# Fitting a helical minibinder to a bacterial NTF2 family protein

Our starting design was a minibinder of 79 residues that laid its first and third helices against a bacterial nuclear transport factor 2 (NTF2) family protein.

The binder began as: MSNKEYFQAFIKAFFVIYSQEPPSDEEIKEALENLKEISKSKNYLKLAKFELKRLLERATDPEIREEIKKAAEEVKKRL

The target sequence was: MSTISTPAAAIQLYIDGVADGDAAALESAFHPDARMFGALGGQRVDIPIAEMIAMVSAQPANVDGTFKATVRSIEEHGDVASATVDEENFWGSVSFTDVFSLACFDGNWQIVGKIFTHTGGAPPGA

Backbone model:
């Protein structure tokens, strides 16, 4: 069993990874074929997870020390799960709600999809 | 440029690329200049690669398309 033995552990690795811009942590938390889909400032976004990882590696979510993530729920159904996470002060100013889909592969939980909605604030430079 | 300023340039290009309405030639040229600028930072090379590919998909003017292709090849060489 690897270090990602529960859906909650995968979600925490995501939270820590985006906060610090830790590409290796994020690459562990996500299935490599995962995608991010949602809306930002009224724009539809559909990108491979590698692009999201590049974004937070370039500028960590916790850029000013104010980033906060709250796990609203995790629902586990055998070897699949869903999770909802509320994020505040992403890049110092943006709020999101993320809905995650997870599956267990070879004893490892990985995020296979991230759907997000922009709930407040504007990205720097928007 | 500071990292914050590079990120702001990236975000400006990102919103042009992902706009639901077709961006104007002027908006595409501005996004191209922002992507070329962020590509000067090692931290933004991968992002520049991703966004230059997508910017090319939004461009229709042949001269602009050639400039985007040229920028994309320069970024690819540095990765």
């Amino acid at each position: 069993m690897s270090t990602i033995s529960t859906p909650a552990a995968a979600i925490q690795l995501y939270i820590d990874g985006v906060a610090d811009g830790d590409a290796a942590a994020l690459e562990s938390a996500f299935h490599p074929d995962a995608r991010m889909f949602g809306a930002l400032g009224g724009q539809r976004v559909d990108i491979p997870i590698a692009e999201m990882i590049a974004m937070v590696s370039a500028q960590p979510a916790n850029v000013d020390g104010t980033f906060k993530a709250t796990v609203r729920s995790i629902e586990e159904h055998g070897d699949v799960a869903s999770a909802t996470v509320d994020e505040e002060n992403f890049w110092g100013s943006v709020s999101f709600t993320d809905v995650f889909s997870l599956a267990c592969f070879d004893g490892n939980w990985q995020i296979v999809g991230k759907i997000f909605t922009h709930t407040g604030g504007a990205p720097p430079g928007a | 440029m500071s990292n914050k300023e590079y990120f702001q340039a990236f975000i400006k290009a990102f919103f042009v690329i992902y706009s639901q309405e077709p961006p104007s030639d002027e908006e595409i040229k501005e996004a191209l200049e922002n992507l070329k600028e962020i590509s000067k930072s090692k931290n933004y090379l991968k992002l520049a690669k991703f966004e230059l590919k997508r910017l090319l998909e939004r461009a229709t003017d042949p001269e602009i398309r050639e400039e985007i292709k040229k920028a994309a090849e320069e970024v690819k060489k540095r990765l």

Along helix 1, binder Asn3 hydrogen-bonded to target Ala58 and Gln59. A largely aromatic stripe followed, covering target Leu40, Val45, Met55, Trp91 and the tail from Pro123 to Ala126. Helix 3 rested on the target helix spanning Ala50 to Ala58. Every structure and outcome here was computed, and nothing was measured in a laboratory.

## Helix 1 and the edges of the site

We began with binder swaps Lys4Asn+Tyr18Arg+Arg54His, which were predicted to improve binding. Asn4 hydrogen-bonded to target Gln59, which lysine had only grazed. Arg18 traded tyrosine's packing on target Val45 and Ile47 for a salt bridge to target Glu51, while His54 met that glutamate with a hydrogen bond in place of a salt bridge. Credit could not be divided, and all three swaps entered the running best.

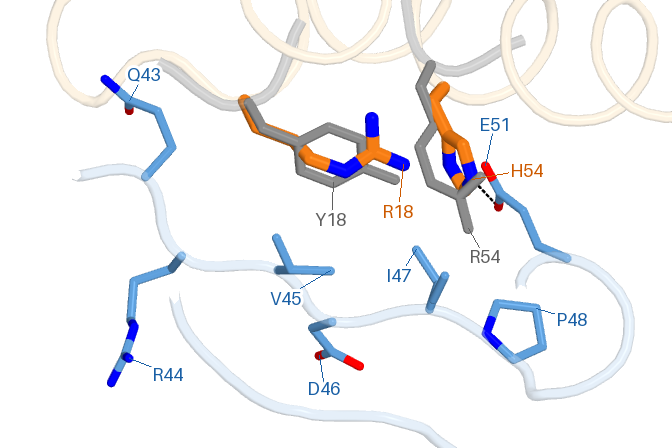
Tyr18Arg+Arg54His, with old side chains gray, new ones orange, and target residues including Val45, Ile47 and Glu51 blue. Each close-up shows one of several predicted models, with close polar atoms joined by dashes; only those that persist from model to model count as bonds in the text.

For Phe14Lys+Phe15Met+Ser19Thr, the predicted effect was strongly negative. The phenylalanines had covered target Leu40, Gln43, Val45 and Met55, whereas Ser19 had hardly made contact. No reliable pose emerged, but placing a charged lysine against greasy valine and methionine was a plausible cause.

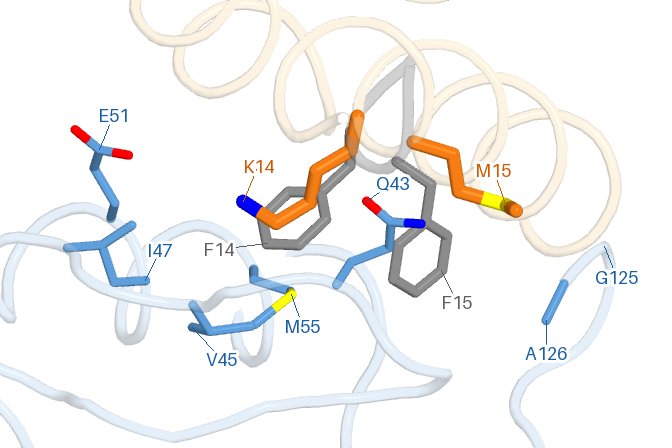
Phe14Lys+Phe15Met beside target Gln43, Val45 and Met55.

Asn4Lys+Arg18Phe+Asn34Tyr was predicted to diminish binding sharply, leaving the binder's placement uncertain. It removed the side chains that had bonded to target Gln59 and Glu51. Binder Asn34 had no steady partner on the target, so those polar losses seemed the likelier explanation.

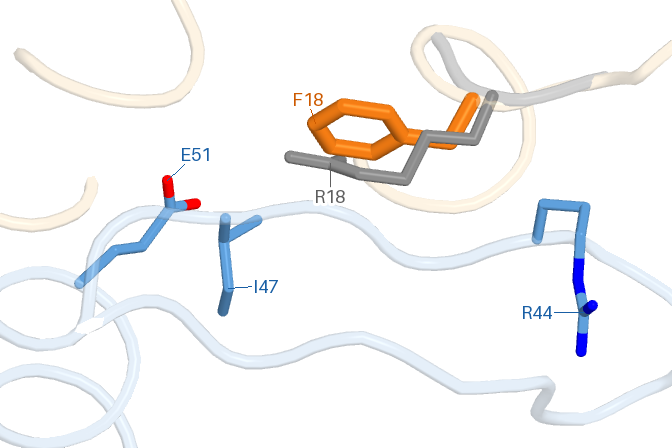
Arg18Phe overlaid on the earlier pose, near target Arg44, Ile47 and Glu51.

With Asn4Val+Phe7Lys, predicted binding was far weaker, and no trustworthy complex formed. Valine lacked the amide that had bonded to target Gln59, and lysine was probably a poor substitute for a flat ring lying against target Gln59 and Trp91.

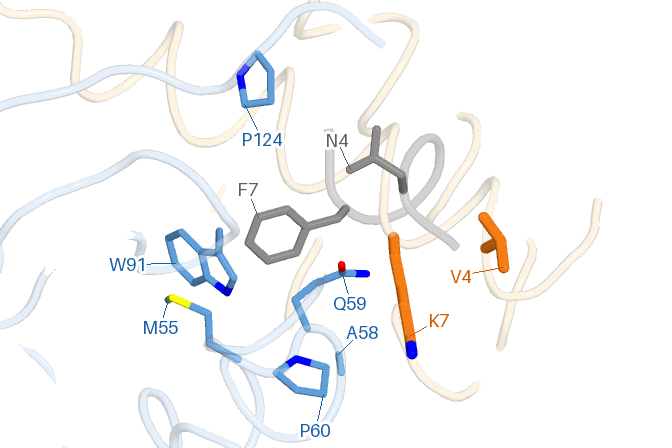
Asn4Val+Phe7Lys with target Gln59, Trp91 and Pro124.

## Where both helices meet the target

The design carrying Asn3Ser+Ser19Phe+Phe50Ser was expected to be a much weaker binder. Its pose was unresolved, so only the old contacts offered clues. Serine may have been too short to reproduce Asn3's hydrogen bonds, and too small to cover target Ala50 and Glu51 as binder Phe50 had.

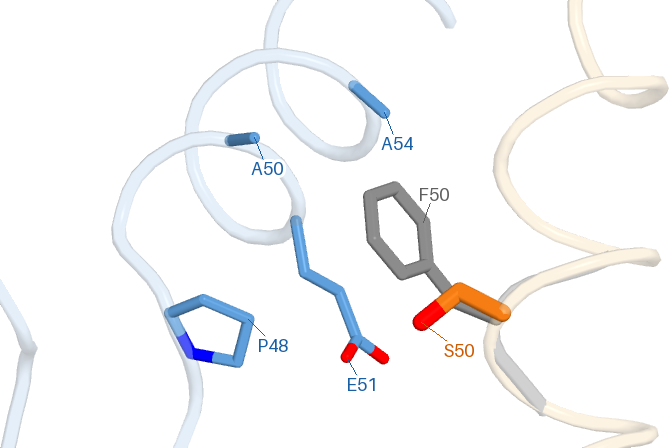
Phe50Ser overlaid on the earlier pose, near target Ala50, Glu51 and Ala54.

Asn3Asp+Ile11Ala+Leu47Phe was predicted to impair binding severely. Without a dependable structure, I could see three possible costs. Aspartate lacked asparagine's hydrogen-bond donor, alanine offered target Pro124 less surface, and phenylalanine might have crowded target Ala54 and Met55.

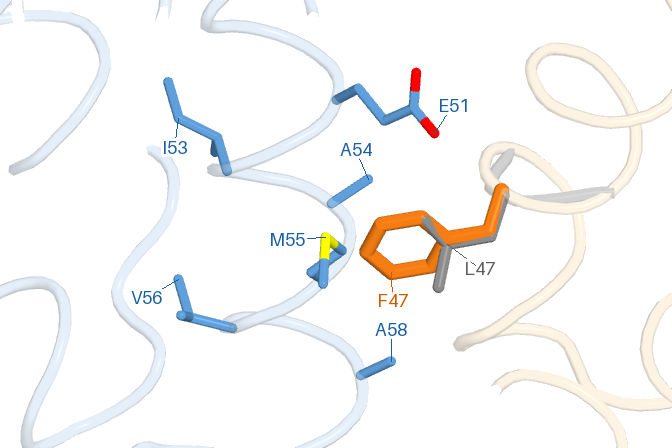
Leu47Phe overlaid on the earlier pose, near target Ala54, Met55 and Ala58.

Next came Gln8Glu+Phe15Met+Leu47Val, which was predicted to boost binding and became the running best. Glu8 packed against target Pro124 and Gly125, giving up glutamine's hydrogen bond to the Gly125 backbone. Met15 kept contact with target Leu40, and Val47 with target Ala54 and Met55. Binder Phe7 and Ile11 found new contacts on the target's tail, perhaps reflecting a better seating, although binder Arg18 lost its salt bridge.

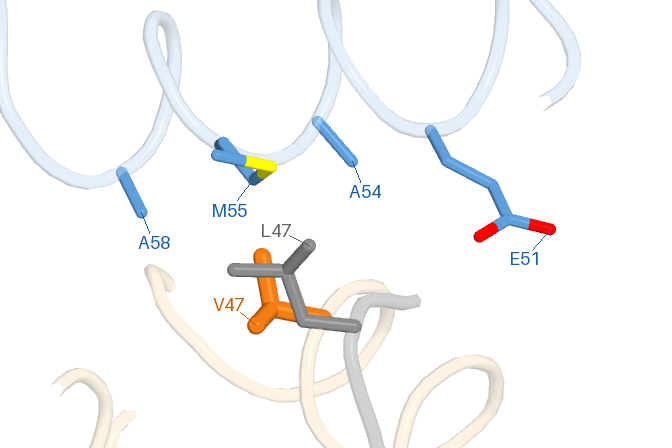
Leu47Val facing target Ala54 and Met55.

Asn43Phe+Val47Phe+Glu51Arg had a large negative predicted effect. Arg51 turned a like-charge encounter with target Glu51 into a salt bridge, and Phe43 reached target Gln59, Trp91 and Pro123, but the binder sat in a different pose. Phe47 now lay on target Met55 and Gln59, away from Ala54. Both designs with this ring had fared badly, suggesting too little room for it.

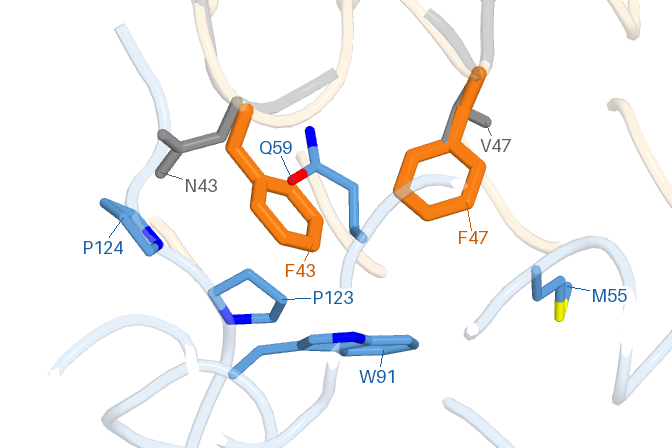
Asn43Phe+Val47Phe near target Met55, Gln59 and Trp91, with the old binder overlaid on the new pose.

Predicted binding was also much weaker after Phe7Gly+Lys12Arg. Glycine removed the ring that had touched target Gln59, Trp91 and Pro124. The binder slid toward target Ser93 and Phe96, and its Asn3 and Asn4 lost their original hydrogen bonds. Because Lys12 had only skimmed the target, I suspected the missing ring.

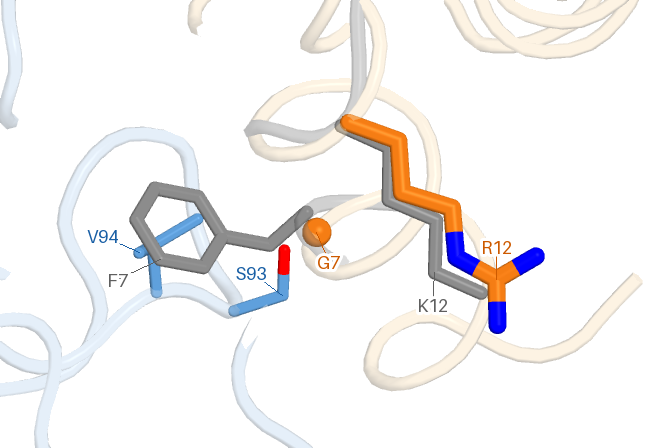
Phe7Gly+Lys12Arg with target Ser93 and Val94, the old binder overlaid on the new pose.

## Helix 3 along the target helix

Asn43Arg+Tyr44Trp was predicted to improve binding, and both swaps joined the running best. Where asparagine had brushed target Ala58, Arg43 packed against it and hydrogen-bonded to its backbone. Carbonyls at a helix end are often free to accept such a bond. The broader Trp44 ring kept target Ala58 and added Gln59, while binder Ser19 gained a backbone hydrogen bond to target Gln43.

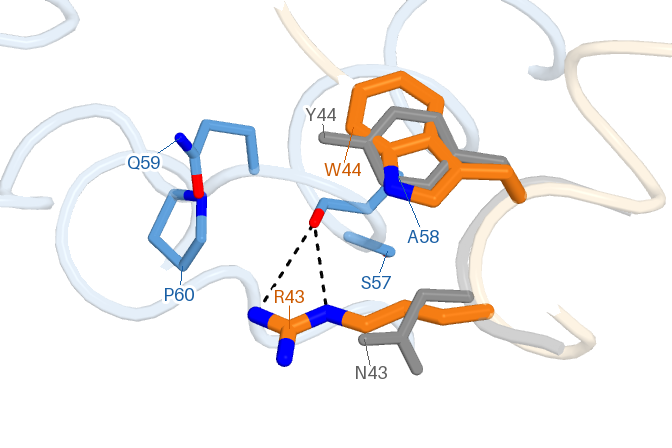
Asn43Arg+Tyr44Trp around target Ala58 and Gln59.

For Trp44Tyr+Lys46Glu+His54Lys, the predicted effect was negative. Tyr44 no longer reached target Gln59, and Lys54 lost histidine's hydrogen bond and packing with target Glu51. New packing between Glu46 and target Ala54 apparently did not compensate.

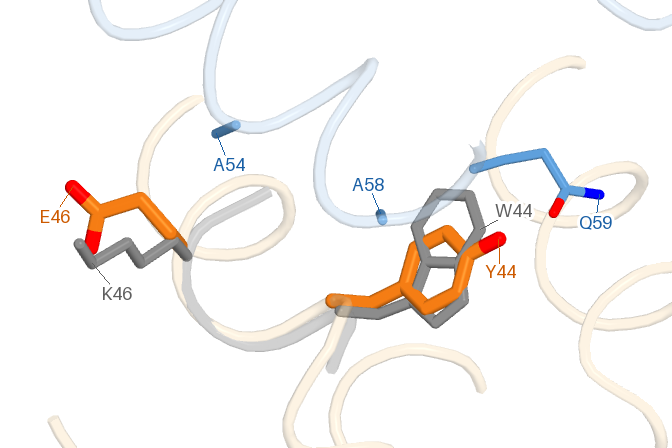
Trp44Tyr+Lys46Glu beside target Ala54, Ala58 and Gln59.

## Around target Gln59 and the neighbouring loops

Asn4Phe+Ser19Glu+Phe50Lys was predicted to diminish binding greatly, and the binder could not be placed with confidence. Phe4 could not supply the hydrogen bond to target Gln59, and Lys50 removed a ring from target Glu51 and Ala54. Ser19 had bonded through its backbone, making that swap harder to interpret.

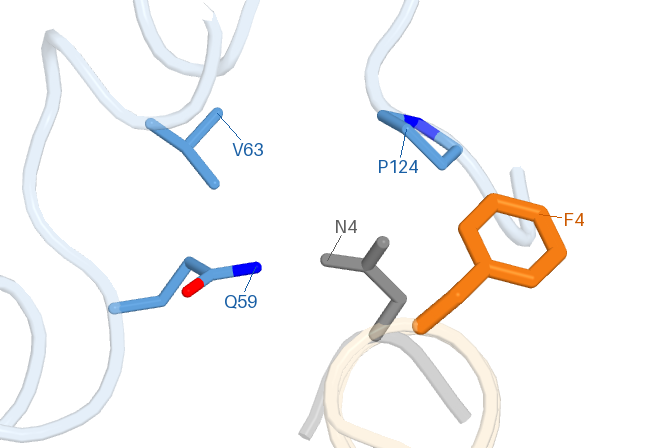
Asn4Phe overlaid on the earlier pose, near target Gln59, Val63 and Pro124.

Glu8Gln+Met15Phe+Val47Leu restored three starting residues and was expected to give a far weaker binder. Phe15 and Leu47 added contacts with target Gln43 and Met55, respectively. Yet Gln8 scarcely reached the target's tail, binder Phe7 and Ile11 left target Pro123, and binder Asn4 lost its hydrogen bond. Local gains may have come at the expense of helix 1's overall fit.

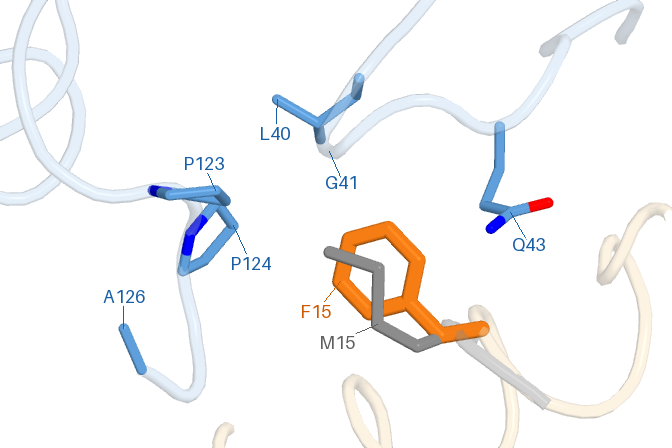
Met15Phe among target Leu40, Gln43 and Pro123.

With Asn3Thr+Phe10Leu, predicted binding was much weaker. Leu10 still rested on target Met55, but Thr3 lost the hydrogen bonds to target Ala58 and Gln59. That pointed to the reach of asparagine's amide, although a cost from the smaller Leu10 could not be excluded.

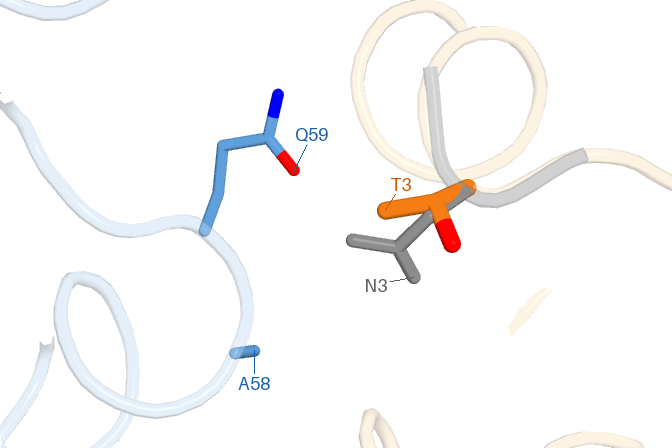
Asn3Thr next to target Ala58 and Gln59.

## The helix 3 face opposite target Ala54 and Ala58

Trp44Tyr+Val47Leu was predicted to impair binding. Leu47 gained target Met55 while Tyr44 lost target Gln59. Farther away, binder Phe7, Phe14 and Ser19 each lost contact with a target partner, suggesting that helix 3 influenced how the rest of the binder settled.

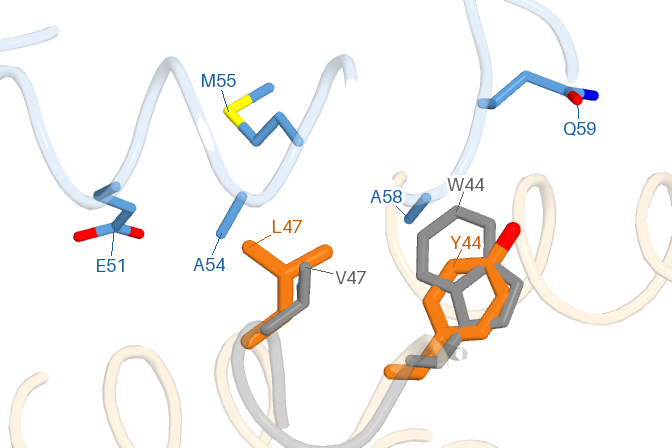
Trp44Tyr+Val47Leu facing target Ala54, Met55, Ala58 and Gln59.

Arg43Asn+Trp44Tyr+His54Lys was expected to make a weaker binder. Packing on target Ala58 survived, but the Arg43 and His54 hydrogen bonds disappeared, as did tryptophan's contact with target Gln59. Binder Arg18 regained its salt bridge to target Glu51, as it had in several other rejected designs, so that bridge alone was a poor guide.

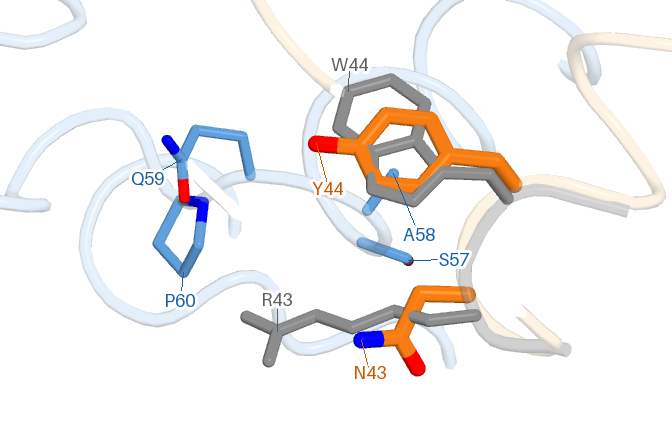
Arg43Asn+Trp44Tyr beside target Ser57, Ala58 and Gln59.

## The whole interface

The overall best combined Lys4Asn+Tyr18Arg+Arg54His, Gln8Glu+Phe15Met+Leu47Val and Asn43Arg+Tyr44Trp. Its interface was confidently modelled, and its predicted binding was far stronger than the starting design's.

Its sequence was: MSNNEYFEAFIKAFMVIRSQEPPSDEEIKEALENLKEISKSKRWLKVAKFELKHLLERATDPEIREEIKKAAEEVKKRL

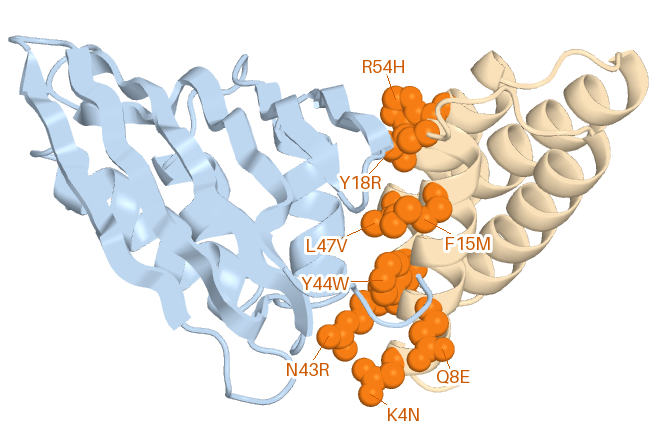
The final complex, with the target pale blue, the binder pale orange, and side chains that differ from the start as orange spheres.

So what did this target want? The swaps always came in groups, which made each preference an inference. On binder helix 1, the predictions favored asparagines at positions 3 and 4 to bond with target Gln59, and an aromatic ring at 7 against target Trp91 and the tail prolines. They favored hydrophobic side chains at 10, 11 and 14, with Glu8 along the target's tail and a flexible Met15 on target Leu40.

On binder helix 3, they favored a long hydrogen-bond donor at 43, a broad ring at 44 and a compact valine at 47, with Phe50 and His54 against target Glu51. They disfavored designs that put lysine in place of interface rings, replaced Asn3 or Asn4, or added bulk at 47, even when a salt bridge appeared along the way.